# Editing a minibinder against a DUF488 family protein

The starting design is a 66-residue minibinder made of two helices joined by a loop, and the model cannot say with any confidence how it sits on its target. That target is a DUF488 family protein from Lactobacillaceae, or possibly one domain of it.

Target sequence: MVYMVKIERIYGTESKGYRILIDSLWPRGVSKEKAAIDLWAKDIAPSADLRKQFYDHDIDEMAFRAIYLTELSSNPASKDFLQTLRDHEDSVLLYAAKDDHENNAKVLADYLKRQGFDFSKNEPEKEPDKDDQESKI

Starting binder: SEEEENDEFLLMAVEVKQRLRRKNRRLYRRMYRYLKRALDDGEIGDPEIRAEIREVMREIAEMAAQ

In silico complex, binder last:
């Protein structure tokens, strides 16, 4: 059995399936009745301290990723979340907008892939091809 | 004069930047200890996640040494 997971923004999409909001705060301007959210999984979102440090630019994306993976690996709520995904054939993970929320979703997706979930319907992500790259050896 | 006002602004900007660098070094050291304890305590079992955390810890240590 293949458990397919999709990740998309909550605004302007109507993908069917088991709809899971993965943000810690409810998105502004989104009616709970119209959003048709089946689960608000705020307990597996990045911690408040981690979000503040990243939003304030105190840490970069690499540090954010390592800390969030650590939180997911040690958070008891992660076991319940994984079971929820196994109980549903077509889960859709939803996030509001902005680069920071999309970065959270990417880290969570990578974690879920290591837990055995398939994202084979997702298009390969386009990474920015900047040629400013002394950061690559 | 504009020149005096610009110089004063530049000095304030340098002082603010230096404070932010000192804050970042303390933050990086705290993050290093947190990640190290998580690895040592056995809370993280996935070997690929463990390897990624070690790589980030190495990078954090380099940033904290600046």

Every structure here is computed, and every verdict on binding comes from a prediction about the interface rather than a measurement. Each round makes an edit to the parent sequence, meaning the best binder so far.

## Round 1: L35→W

With L35→W, interaction with the target is predicted to be disfavoured. The edit replaces a leucine in the binder's first helix with a much bulkier tryptophan. Neither version docks reliably, so there are no contacts to explain the difference. The starting design remains the parent sequence.

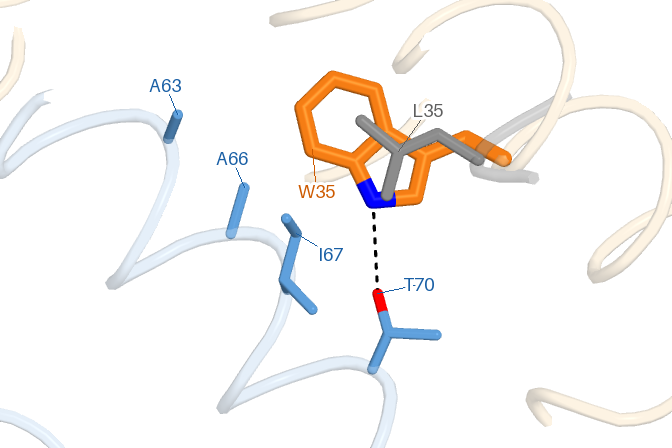
The L35→W edit, with the old side chain in gray, the new one in orange, and target residues A63, A66, I67 and T70 in blue. Here and below, any dashes link polar atoms that lie close in one sampled model; the description keeps to bonds found in a majority of the models.

## Round 2: I44→P

I44→P greatly strengthens predicted binding to the target. The binder now takes up a definite position, with the new proline in its loop resting against target T70 and S73. Proline restricts the backbone, so it may hold the loop in a shape that suits the target helix while offering its ring as a compact packing surface. This variant becomes the parent sequence.

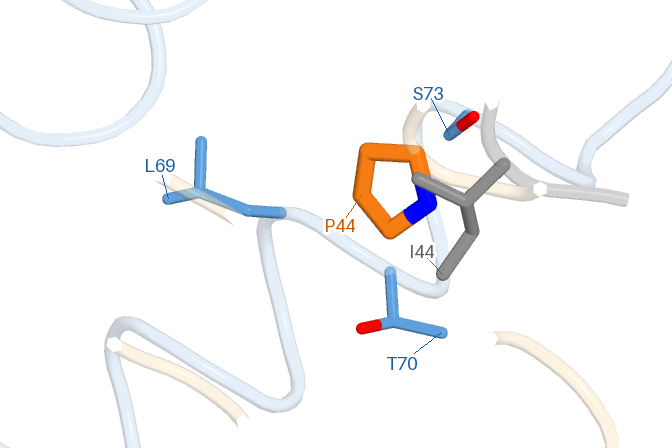
The I44→P edit beside target L69, T70 and S73.

## Round 3: G42→I

The prediction flags G42→I for a possible large loss of affinity. In the parent sequence, this loop glycine has no consistent contact with the target, yet with isoleucine the binder can no longer be placed reliably. Glycine allows backbone angles that a branched residue resists, and the loop may depend on that freedom. The glycine stays.

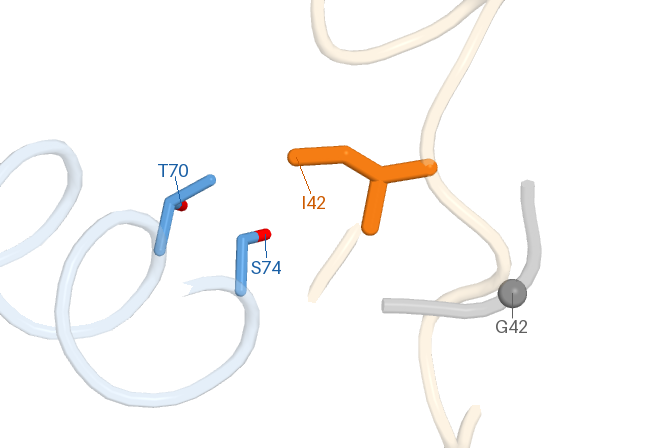
The G42→I variant laid onto the parent's pose, with target T70 and S74.

## Round 4: E52→A

Per the model, E52→A probably impairs recognition of the target severely. The glutamate, in the binder's second helix, lies against target R65 and forms a salt bridge with it. Alanine has neither the reach nor the charge for this, which may be why the variant finds no convincing position. The edit is dropped.

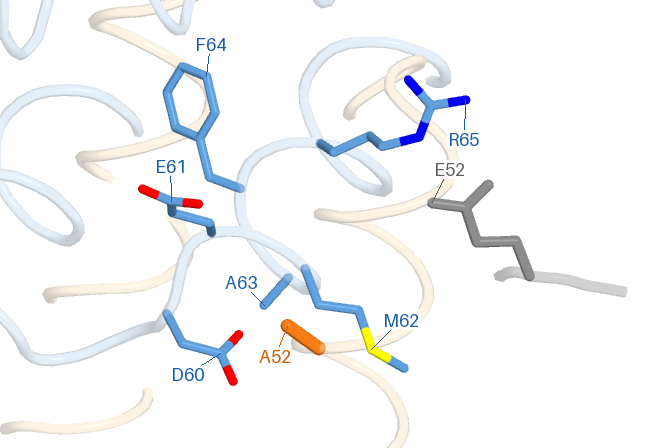
The E52→A variant laid onto the parent's pose, with target residues D60 through R65.

## Round 5: I53→V

I53→V seems to hurt predicted binding badly. Valine, like isoleucine, meets target A66 from the second helix, but the binder shifts. Binder L27 and M31 leave target Q53, and binder Y28 loses its hydrogen bond to the backbone of target D58. Instead, binder Y34 meets target Q53, while binder R30 packs and forms a salt bridge with target D58. The local contacts do not explain why so small an edit moves so much. The parent sequence stands.

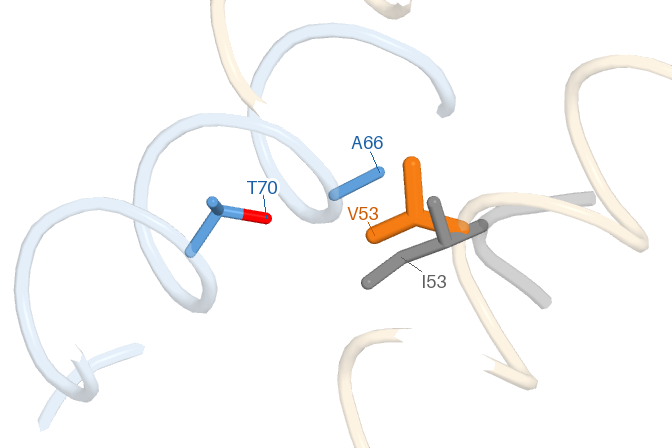
The I53→V edit with target A66 and T70.

## Round 6: V56→L

Against the parent sequence, the V56→L variant loses heavily on predicted affinity. This second-helix valine nestles against target M62, A63 and A66, whereas the leucine variant has no dependable docking position. The target's small alanines probably let the helices approach closely, leaving little room for a longer side chain. Valine is retained.

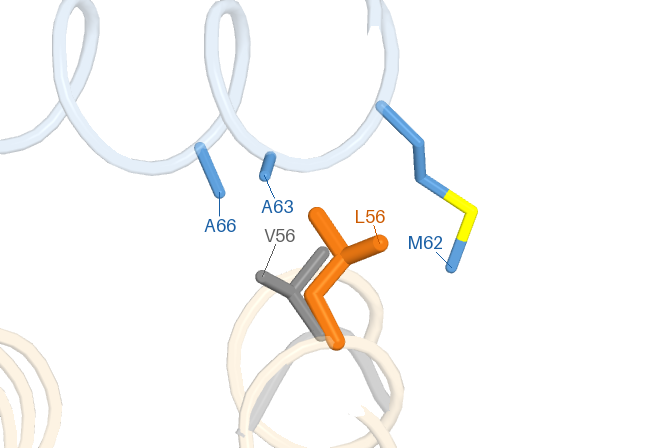
The V56→L variant laid onto the parent's pose, with target M62, A63 and A66.

## Round 7: M31→N

With M31→N, interaction with the target is expected to be favoured. The first-helix methionine lay against target Q53, I59 and I67. Asparagine still touches I67 and now hydrogen-bonds to Q53, and this pairing of amides may suit the spot better than nonpolar packing alone.

The gain comes even though binder Y28 loses its backbone hydrogen bond partner, target D58, and binder D46 stops packing against target R114. N31 joins P44 in the parent sequence.

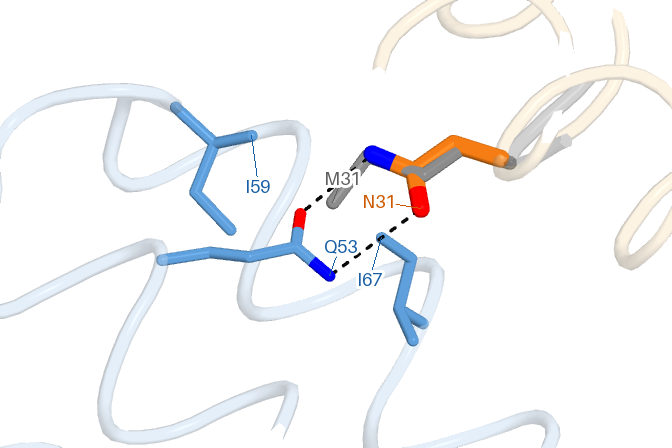
The M31→N edit among target Q53, I59 and I67.

## Round 8: I60→F

I60→F strengthens modelled binding to the target. Isoleucine, late in the second helix, made no lasting contact, but phenylalanine reaches target I59, A63 and I67. Covering this hydrophobic patch with a ring is a plausible source of the gain.

Elsewhere, binder Y28 recovers its hydrogen bond to the backbone of target D58, while packing is lost between binder Y34 and target E71 and between binder E52 and target R65. F60 is carried forward.

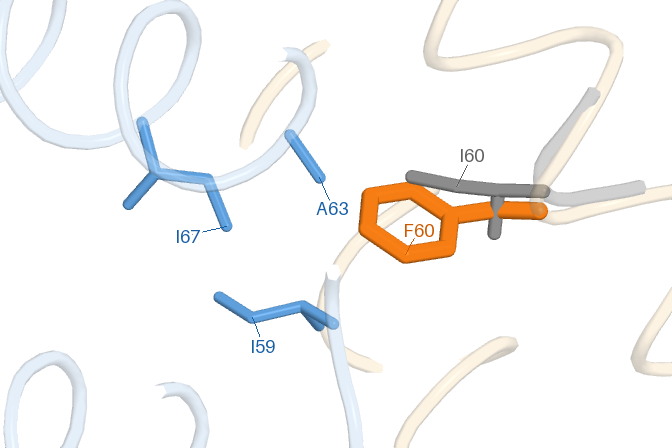
The I60→F edit with target I59, A63 and I67.

## Round 9: F60→Y

F60→Y is flagged for a possible steep drop in computed affinity. Tyrosine adds only a hydroxyl to the ring that sat against target I59, A63 and I67, yet the binder's placement becomes uncertain. The hydroxyl may be crowded there, or buried without a hydrogen-bonding partner. The parent sequence keeps phenylalanine.

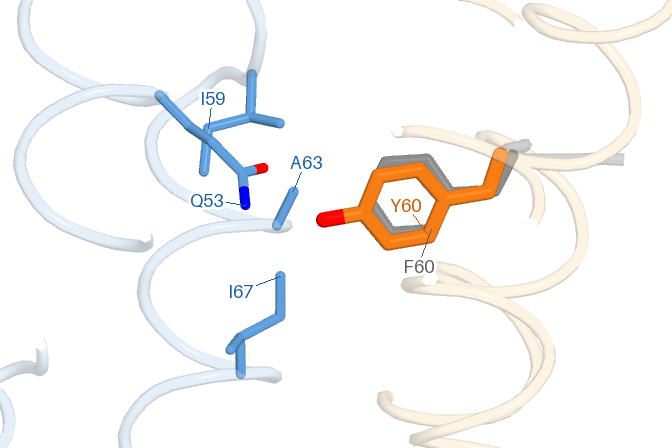
The F60→Y variant laid onto the parent's pose, with target Q53, I59, A63 and I67.

## Round 10: L35→Y

According to the model, L35→Y probably makes recognition of the target much poorer. Tyrosine touches target I67 and T70 just as leucine did, but binder Y34 comes off target T70 and binder P44 comes off target S73. Binder Y28 gains packing against target D58. The rigid ring seems to fit only at the expense of nearby contacts, and the edit is discarded.

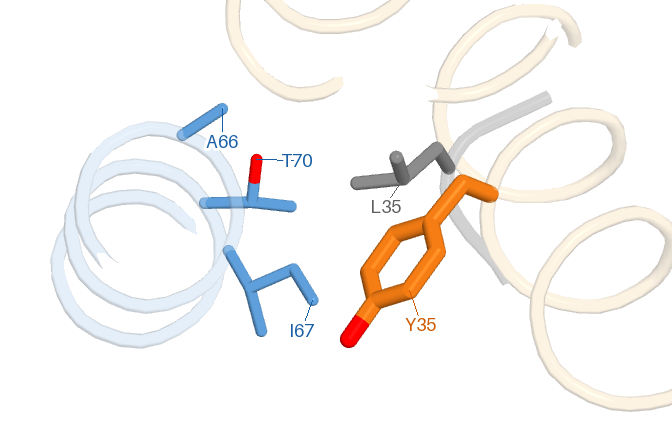
The L35→Y edit with target A66, I67 and T70.

## Round 11: L35→H

L35→H appears to do considerable harm to predicted binding. Histidine keeps leucine's contacts with target I67 and T70, reaches target A66 and adds a hydrogen bond to T70. However, binder E43 loses its hydrogen bond to target S73, and binder F60 parts from target I59. A ring here may again disturb the wider interface, outweighing what it adds locally. Leucine stays.

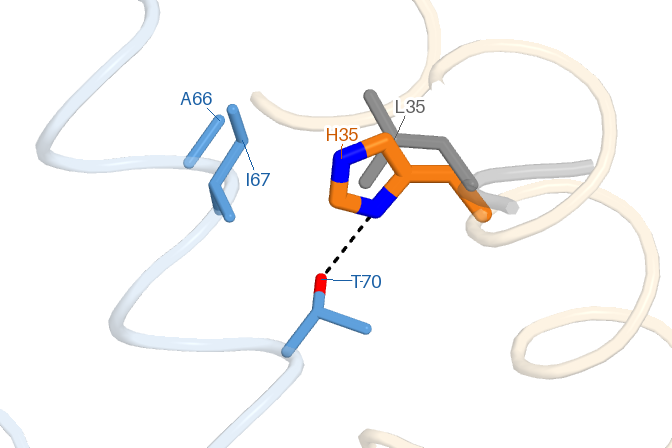
The L35→H edit with target A66, I67 and T70.

## Round 12: E43→R

Compared with the parent sequence, E43→R roughly ties on predicted affinity. The loop glutamate hydrogen-bonds to target S73, while arginine lies along target S73 and S74 and bonds to the latter. Binder Y34 gains contact with target E71, and binder P44 loses target T70. Serine can both donate and accept hydrogen bonds, which may explain why either charge is tolerated. The edit is not adopted.

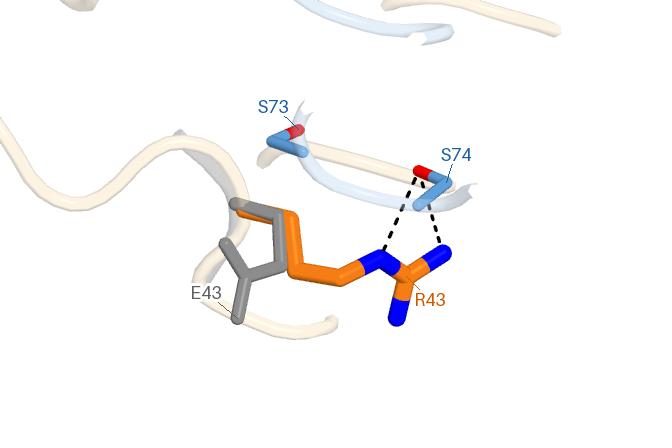
The E43→R edit beside target S73 and S74.

## Round 13: D46→E

With D46→E, interaction with the target is predicted to be essentially unaffected. The loop aspartate forms a salt bridge with target R114, whereas the longer glutamate only grazes target R114 and Q115. This particular bridge may contribute little, or a nearby negative charge may be enough. The parent sequence keeps aspartate.

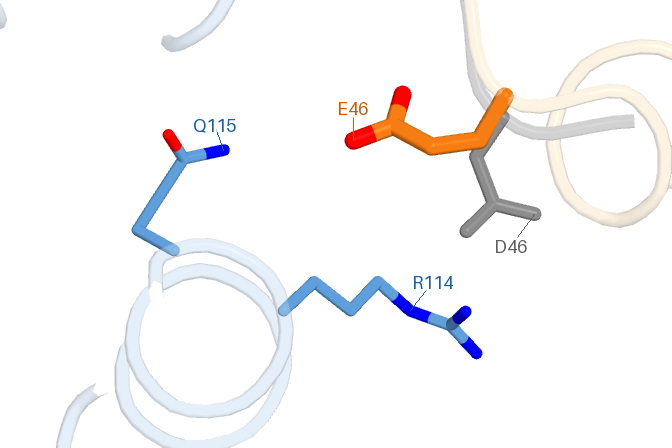
The D46→E edit with target R114 and Q115.

## Round 14: I53→S

I53→S leaves computed binding about the same. Isoleucine's packing against target A66 gives way to serine's faint contact with target A66 and T70. Since the smaller serine is tolerated, lost bulk alone cannot account for valine's poor showing in round 5, and the contacts leave the contrast unexplained. Isoleucine remains.

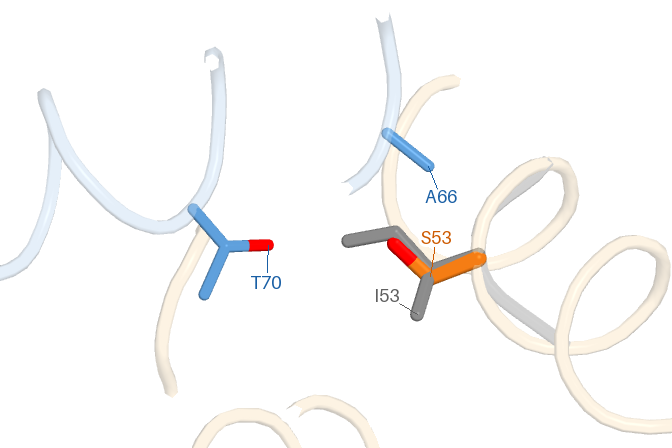
The I53→S edit with target A66 and T70.

## Round 15: I49→G

The model flags I49→G for a possible loss of affinity. Early in the second helix, isoleucine leans on target L69 and R114, while glycine only brushes R114. The adjoining loop changes too: binder P44 leaves target T70 and S73, and binder E43 trades its hydrogen bond to S73 for simple packing. Binder E52 gains a salt bridge with target R114. A side chain at position 49 probably supports both helix and loop, and the edit is dropped.

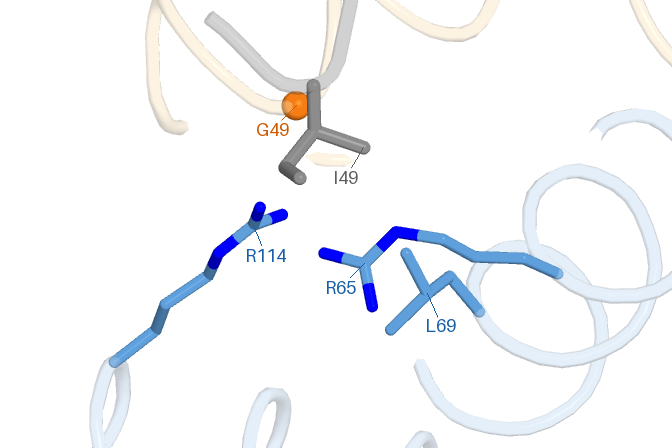
The I49→G edit with target R65, L69 and R114.

## Round 16: A38→N

Per the model, A38→N probably leaves recognition of the target intact. This first-helix alanine scarcely reaches target T70, and asparagine makes fuller contact. There appears to be room for the larger side chain but little reward for it, so the parent sequence is unchanged.

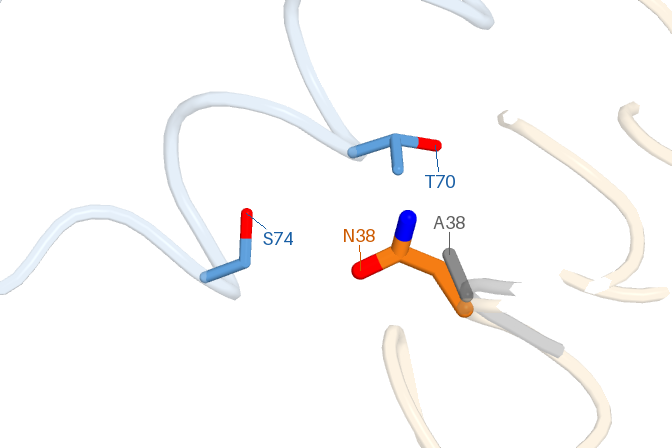
The A38→N edit with target T70 and S74.

## Round 17: N24→I

N24→I seems not to matter for predicted binding. Asparagine in the first helix skims target D58, and isoleucine settles against it. A hydrocarbon side chain presumably gains little from touching a charged aspartate. The edit is not carried forward.

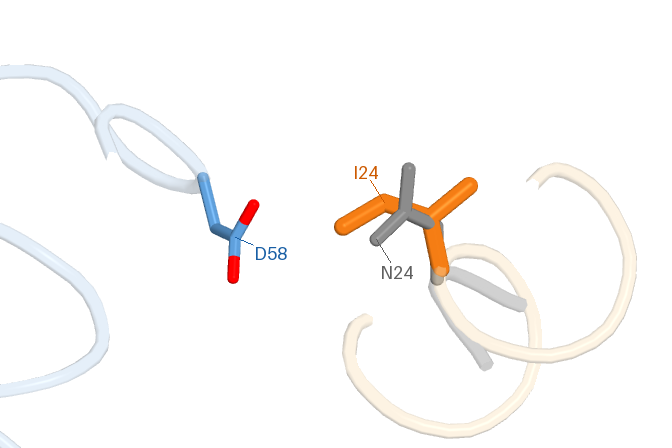
The N24→I edit beside target D58.

## Round 18: I49→V

Against the parent sequence, the I49→V variant comes out about even on modelled affinity. Valine preserves isoleucine's packing against target L69 and R114. Taken with the glycine result, this suggests that the position needs some nonpolar bulk but can spare a carbon. Isoleucine is kept.

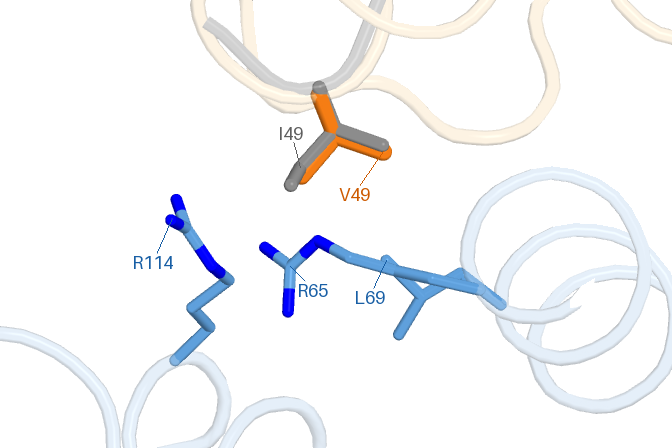
The I49→V edit with target R65, L69 and R114.

## The resulting design

The best design overall is the one from round 8, carrying M31→N/I44→P/I60→F. Its predicted binding is far better than that of the starting design, and its interface is modelled with confidence.

Final binder: SEEEENDEFLLMAVEVKQRLRRKNRRLYRRNYRYLKRALDDGEPGDPEIRAEIREVMREFAEMAAQ

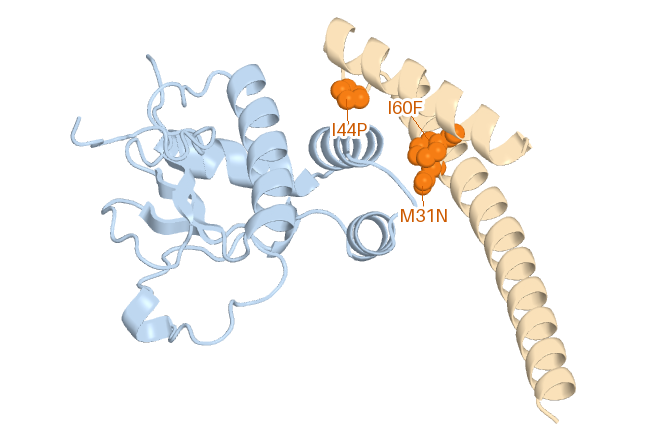
The whole final complex, with the target in pale blue, the binder in pale orange and the side chains that differ from the start as orange spheres.

## What this target wants from a binder

The predictions favour closely fitted nonpolar side chains along the target surface from I59 to T70. On the binder, that means phenylalanine at 60, valine at 56, leucine at 35, and isoleucine or valine at 49. In the binder's loop, they favour glycine at 42 and proline at 44, with the proline against target T70 and S73.

Around this core, the predictions favour polar partners, especially binder N31 for target Q53 and binder E52 for target R65. The final model also has salt bridges from binder K23, R30 and E48 to target D58, D49 and R114 respectively, and it places binder E59 near the like charge of target D60. No round tests those pairings. Binder positions 24, 38, 43 and 46 each tolerate the substitution tried, while 53 accepts serine but not valine.

On the binder, the predictions argue against rings at 35, tyrosine at 60, leucine at 56, isoleucine at 42, glycine at 49 and alanine at 52. They favour side chains that fit without disturbing the rest of the interface, and an added contact alone does not reliably improve predicted binding.